The target was a DUF6884 domain-containing protein from Euzebya pacifica: MSPLFTGRRAWAERHCDTWYVVSALHGLIHPNDIISPYDVTLIGASAAEKRRWASRVLGQFRDRHPSGSGTVEFHAGGDYRAHGLAAGLAADGWIVDNPTEGMGIGTQLAFYAAAR

The starting binder was a 121-residue nanobody: QVQLVESGGGLVQAGGSLRLSCAASGFTSRINAMAWYRQAPGKEREWVAAILIKKGTTRYADSVKGRFTISRDNAKNTVYLQMNSLKPEDTAVYYCNVDYQTPSGYSEDYWGQGTQVTVSA

Predicted complex (target, then binder):
Amino acid sequence: MSPLFTGRRAWAERHCDTWYVVSALHGLIHPNDIISPYDVTLIGASAAEKRRWASRVLGQFRDRHPSGSGTVEFHAGGDYRAHGLAAGLAADGWIVDNPTEGMGIGTQLAFYAAAR
Amino acid sequence: QVQLVESGGGLVQAGGSLRLSCAASGFTSRINAMAWYRQAPGKEREWVAAILIKKGTTRYADSVKGRFTISRDNAKNTVYLQMNSLKPEDTAVYYCNVDYQTPSGYSEDYWGQGTQVTVSA
Repeated sequence: MSPLFTGRRAWAERHCDTWYVVSALHGLIHPNDIISPYDVTLIGASAAEKRRWASRVLGQFRDRHPSGSGTVEFHAGGDYRAHGLAAGLAADGWIVDNPTEGMGIGTQLAFYAAAR
Repeated sequence: QVQLVESGGGLVQAGGSLRLSCAASGFTSRINAMAWYRQAPGKEREWVAAILIKKGTTRYADSVKGRFTISRDNAKNTVYLQMNSLKPEDTAVYYCNVDYQTPSGYSEDYWGQGTQVTVSA
């Protein structure tokens, strides 16, 4: 597993009540799910495609947290939080946080290492 | 075990060319895509180009279309970024990124250390 993924997992398991993995094909998935290989990525996808993905994930999140309020933390690349996902959660009344916002990769790795 | 090694950065005059490479090793499962990102001082990291590994489809940011070409050598798990007609605004640290599927099927990303490209006026 990548050092960045390992750091994000350790943070989420220590500091959050629950956590999810985001998938370009499946949207919101449980960390323990076993997923078949796929060839879909959001890297370089159109704005319309990214908006459709964000809308789908928002729907999945609402289904899992129908009465929800609290804090949602993003620990994923900007393609996975932009195009309506973060904004939609905020419009639903969640406090949306991005603890590594603005950090380069080396700084993110240091952030997660220090938080152990 | 997993390594991404970027090379090919340097100082070049505007209008010049550079070729970046990113060698990926230690991946035991599927690579979905390989990509180049860049980050200039005081700016957020931005996507530049990508190649989708299975189909070979290439994608480019509008700011580099027609000037940059991404390609790969499948035998070596290496991607290249040919950068032509370079402009001062192309100055940045360029990062290689691998979108990788774990054996459990999750996508994770791997990042290289970056290589500096400086384009002087």

The site comprised the target's N-terminal region, loop residues including V21, I29 and I35 to G44, and helical I105. Binder CDR3 made most of the initial contacts. The binding effects described here are plausible, but structures and outcomes alike were computed, not measured. Numbering is sequential along each chain. Each design mutated the parent sequence, the best so far, and its mutations were discarded unless stated otherwise.

Relative to the parent sequence, A35V with D109S made the predicted interaction weaker. A35 in CDR1 had grazed target I43, while D109 in CDR3 had formed a salt bridge with target R8. No reliable pose emerged; losing the charge pair may have contributed.

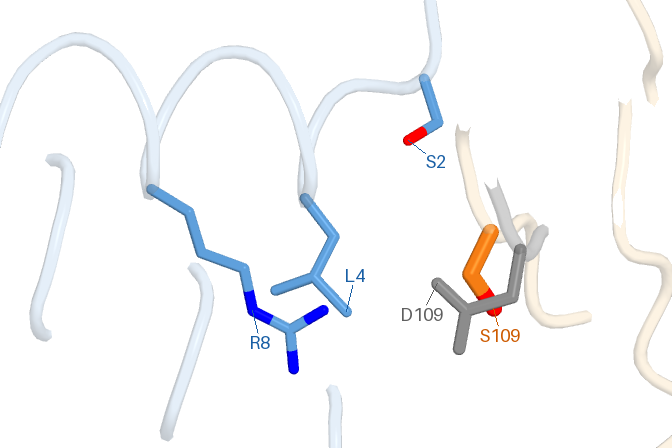
D109S overlaid on the parent pose near target S2, L4 and R8, with the old side chain gray, the new orange and target residues blue. The close-ups each come from a single predicted structure, whose polar contacts are dashed; a bond that most other predictions lack is treated as absent in the text.

The next design carried N32L and S107N, and predicted affinity improved. In CDR1, L32 packed against target T41, where asparagine had only brushed the loop. In CDR3, S107 had hydrogen-bonded to target Y38; N107 bonded to target Y38, Y80 and the V22 and A24 backbone, as suits an amide that both donates and accepts. The pose shifted, bringing binder Y37 to target D79. Both mutations were kept, their contributions unresolved.

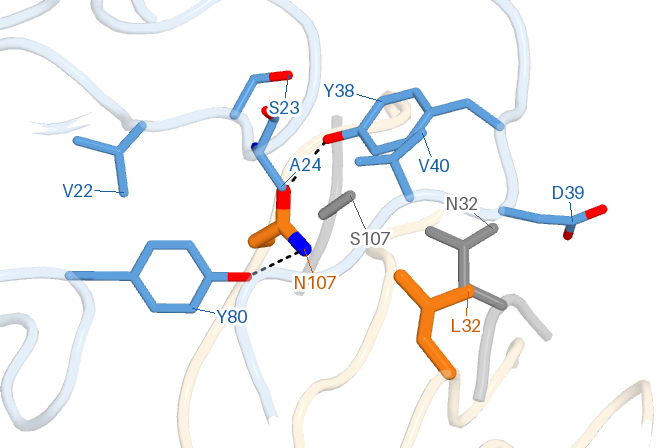
S107N and N32L with target V22, A24, Y38, D39 and Y80.

With T28W, D99E and P103E, modelled affinity was lowered. W28 in CDR1 reached target M1. In CDR3, E99 kept the hydrogen bonds to target T41 and Y80 but stopped packing against Y80, and position 103 still lacked a steady partner. Binder Y37 lost target D79. No single cause could be assigned.

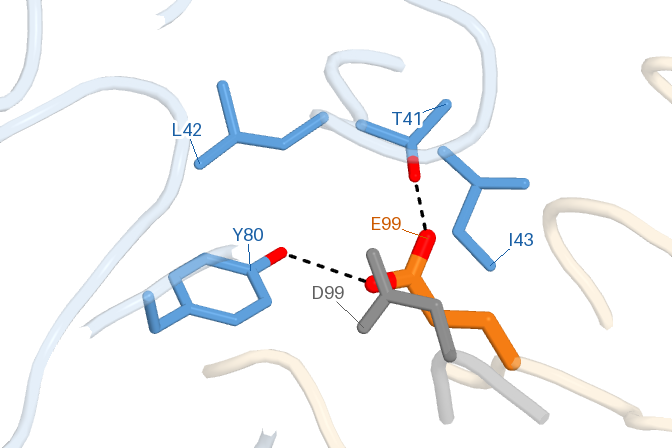
D99E with target T41, I43 and Y80.

P103E alone made the predicted interaction weaker. Neither proline nor glutamate steadily touched the target, and although binder W111 lost target G78, the local contacts did not explain the result.

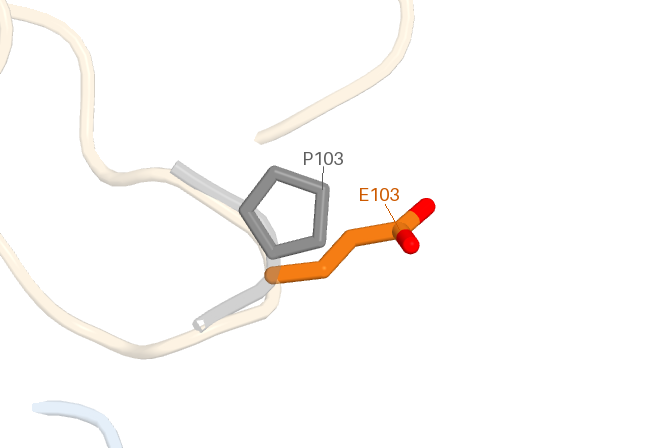
P103E, with no target residue near enough to draw.

For R59L, N97I and D109N, computed affinity worsened greatly, and the binder could not be placed reliably. R59 in CDR2 had bonded to the target G44 backbone, N97 in CDR3 had skimmed target I43, and D109 had paired with target R8. Losing a hydrogen-bond donor and a salt bridge together may have been costly.

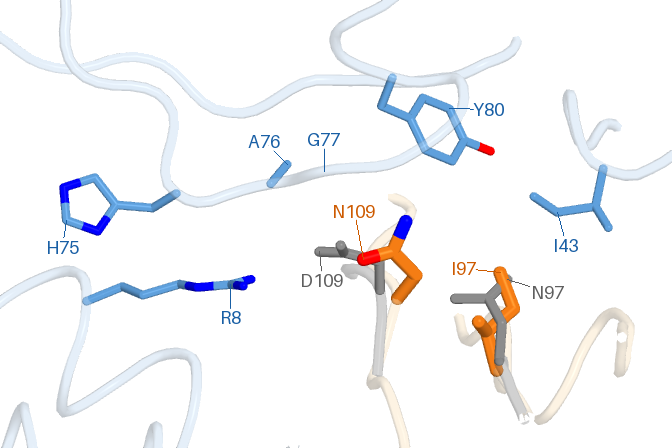
D109N and N97I overlaid on the parent pose near target R8, I43, A76 and G77.

With R59Y, D99S and Q101Y, predicted affinity was sharply lowered, leaving the pose uncertain. Besides the R59 contact, the mutations put at risk hydrogen bonds from D99 to target T41 and Y80, and from CDR3 Q101 to the target Y38 backbone. Serine may have been too short, or the tyrosines too bulky.

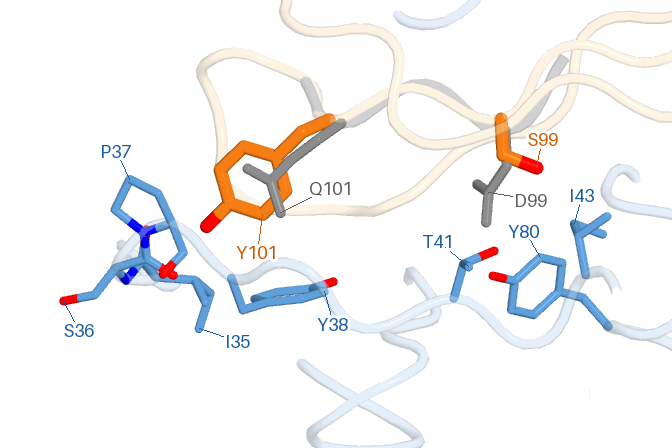
D99S and Q101Y overlaid on the parent pose near target P37, Y38, T41 and Y80.

A33F with R59N made the modelled interaction much weaker, without a dependable pose. A33 in CDR1 had rested against target I43, where phenylalanine might not fit, and asparagine probably lacked arginine's reach toward target G44.

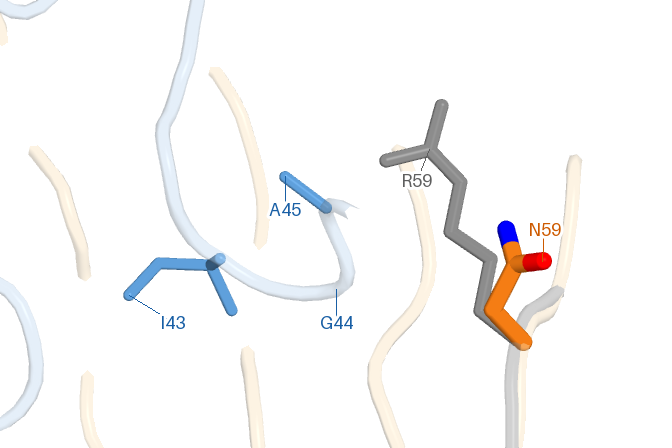
R59N overlaid on the parent pose near target I43, G44 and A45.

Another design combined L32I, N97G and Y106R; predicted affinity worsened greatly, and the pose was unresolved. L32 had contacted target T41, N97 had contributed little contact, and Y106 in CDR3 had lain against target F5, V21 and I29. That hydrophobic patch would plausibly disfavor arginine, although this mutation was not isolated.

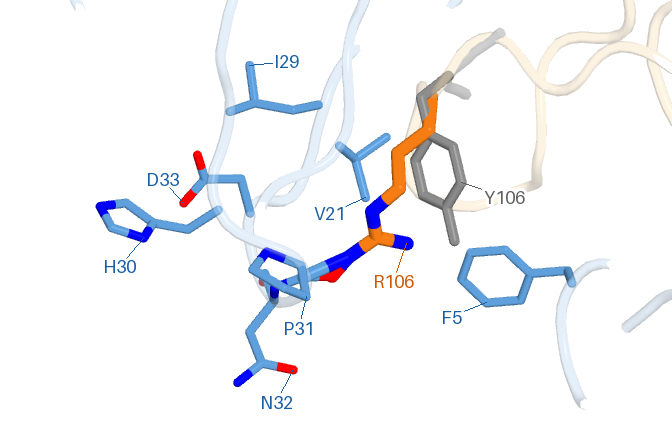
Y106R with target F5, V21, I29 and P31.

With L32Q and E108V, expected affinity was lowered. Q32 exchanged packing against target T41 for a bond to the target Y38 backbone. In CDR3, V108 touched target M1 and F5 but lacked glutamate's hydrogen bonds to target S2 and F5. The pose moved, placing binder E44 near both target R81 and the like-charged target E101. The new contacts apparently did not repay the losses.

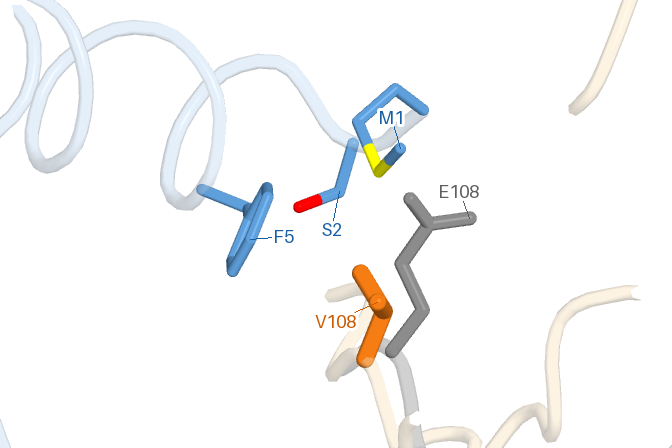
E108V with target M1, S2 and F5, the parent binder overlaid on the new pose.

Y106L with N107I made the predicted interaction much weaker, and no trustworthy pose resulted. Leucine preserved hydrophobic character for the target F5 patch, but isoleucine could not reproduce the amide's hydrogen bonds around target Y38 and Y80, a likely liability.

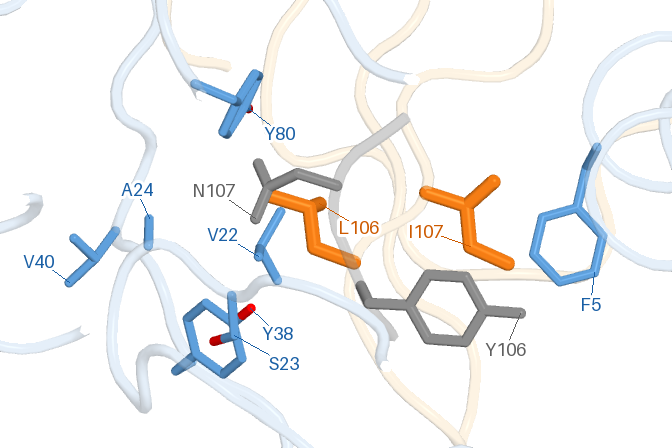
Y106L and N107I with target F5, A24, Y38 and Y80.

For N107W alone, computed affinity worsened greatly, again without a reliable pose. Asparagine had fitted among target A24, Y38 and Y80, where an indole was probably too large and unable to sustain the same polar network.

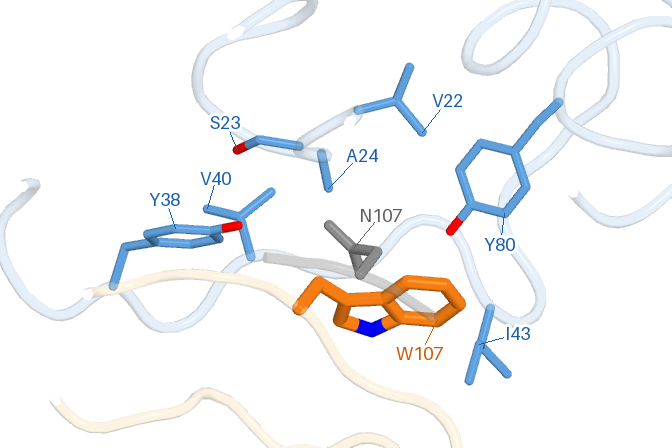
N107W with target V22, A24, Y38 and Y80.

With Q101I alone, predicted affinity was sharply lowered and placement became uncertain. An isoleucine side chain cannot replace glutamine's hydrogen bond to the target Y38 backbone, suggesting that this bond helped anchor CDR3.

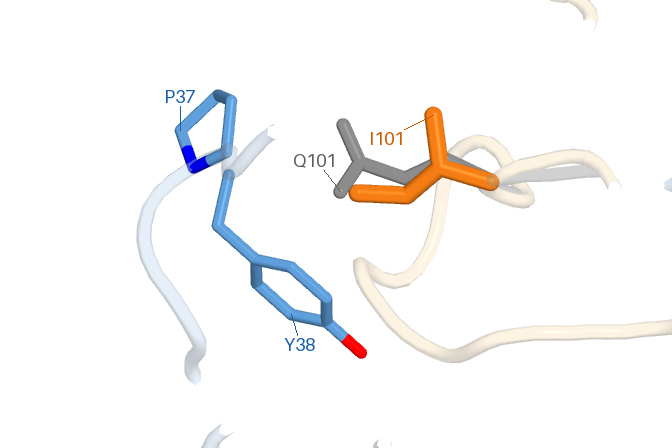
Q101I with target P37 and Y38.

Together, D99E, S104G and Y106G made the predicted interaction stronger. E99 retained bonds to target T41 and Y80. The CDR3 glycines touched the target only lightly, giving up the S104 backbone bond to target I35 and the Y106 packing. Elsewhere, binder R30, L32 and L52 gained packing against target P37, Y38 and T41, respectively. A slimmer, more flexible loop may have let the binder settle better. All three mutations entered the parent sequence.

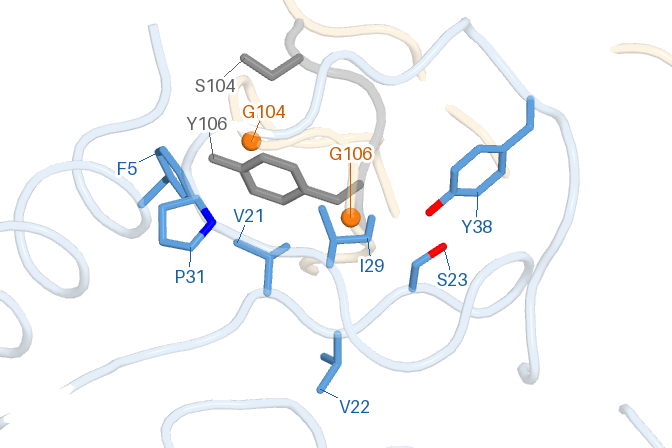
Y106G and S104G with target F5, V21, I29 and Y38.

The following design carried L32W, G105L and N107F; modelled affinity worsened greatly, with no credible pose. All three replaced residues had contacted target Y38, G105 through its CDR3 backbone. Larger side chains may have crowded that tyrosine, while the N107 amide was again lost.

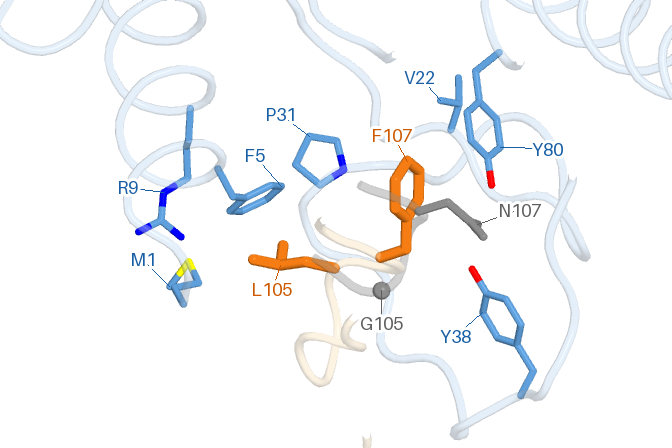
N107F and G105L with target F5, V22, Y38 and Y80.

With the reversion G106Y, predicted affinity was sharply lowered. Tyrosine regained target F5, V21 and I29, but binder L32, Y100 and T102 lost contacts with target Y38, S2 and F5, respectively. Glycine was thus favored in this background, perhaps because filling the patch displaced more useful interactions.

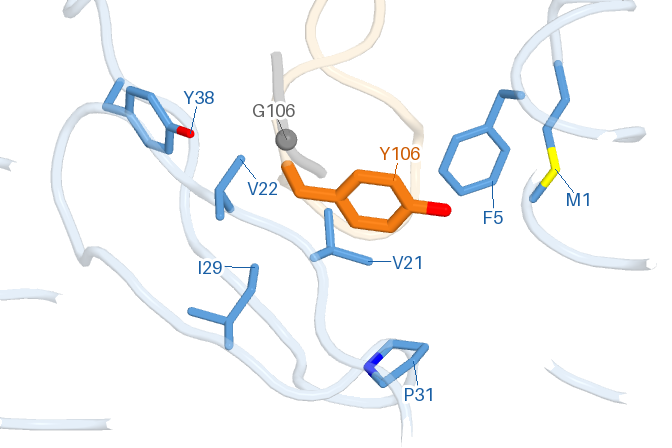
G106Y with target F5, V21, I29 and Y38.

Relative to the current parent sequence, P103E made the predicted interaction stronger. P103 now lay against target F5; glutamate kept that contact, packed against target M1 and bonded to the target M1 and S2 backbone. The earlier CDR3 mutations had presumably brought this position within reach of partners it lacked when first tested. P103E was kept.

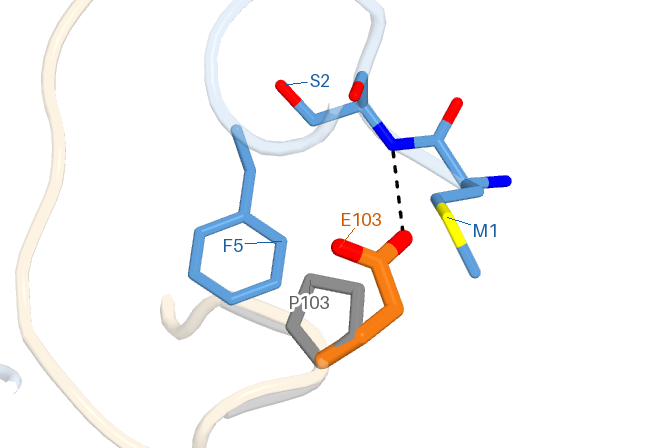
P103E with target M1, S2 and F5.

For R59Y with Y100F, computed affinity worsened greatly, and the pose was indeterminate. R59 had bonded to the target I43 backbone, and Y100 in CDR3 to target S2. Removing the guanidinium, the hydroxyl or both could have been responsible.

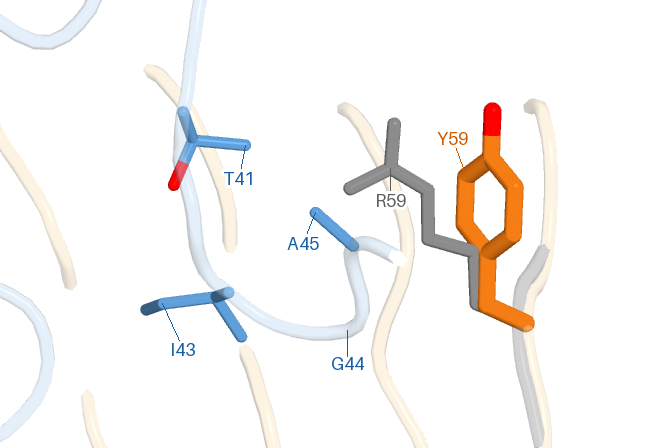
R59Y overlaid on the parent pose near target T41, I43 and G44.

With R30Y and R59S, predicted affinity was sharply lowered. R30 in CDR1 had contacted target P37 and Y38 and formed a salt bridge with target D39, whereas tyrosine found no steady partner. S59 lost the bond to target I43 and scarcely reached target G44. Both mutations probably loosened the hold on this loop.

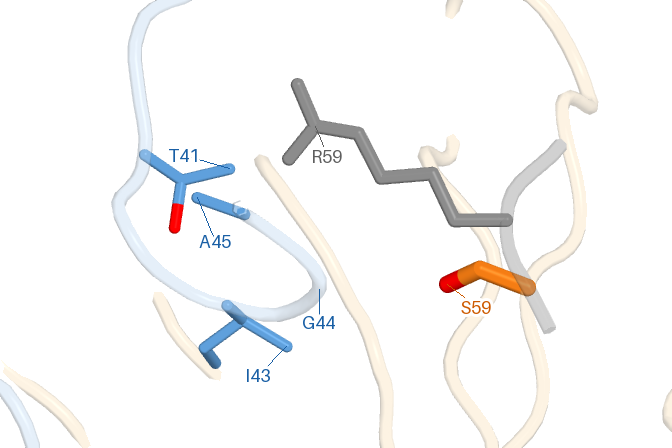
R59S with target T41, I43 and G44.

The best design carried N32L, D99E, P103E, S104G, Y106G and S107N, had a confidently modelled interface, and was predicted to bind far better than the starting nanobody: QVQLVESGGGLVQAGGSLRLSCAASGFTSRILAMAWYRQAPGKEREWVAAILIKKGTTRYADSVKGRFTISRDNAKNTVYLQMNSLKPEDTAVYYCNVEYQTEGGGNEDYWGQGTQVTVSA

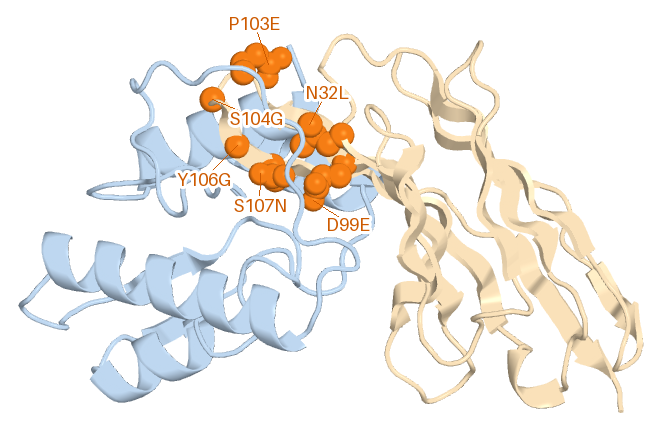
The final complex, with the target pale blue, the binder pale orange and side chains differing from the start as orange spheres.

Overall, the predictions favored a binder that met the target's backbone and tyrosines with hydrogen bonds. Single mutations most clearly supported the amides of binder N107, among target A24, Y38 and Y80, and binder Q101, at the target Y38 backbone. They also supported glycine at 106 and glutamate at 103, the latter only in the remodelled CDR3. Combined mutations and contacts suggested, less directly, leucine at 32 against target Y38, an acid at 99 for target T41 and Y80, binder Y100 and E108 for the target's N-terminal region, and arginines at 30 and 59 for target D39 and I43 to G44. The predictions disfavored hydrophobic replacements for the two amides, added bulk at binder positions 105 to 107, and every design that removed binder R59 or D109.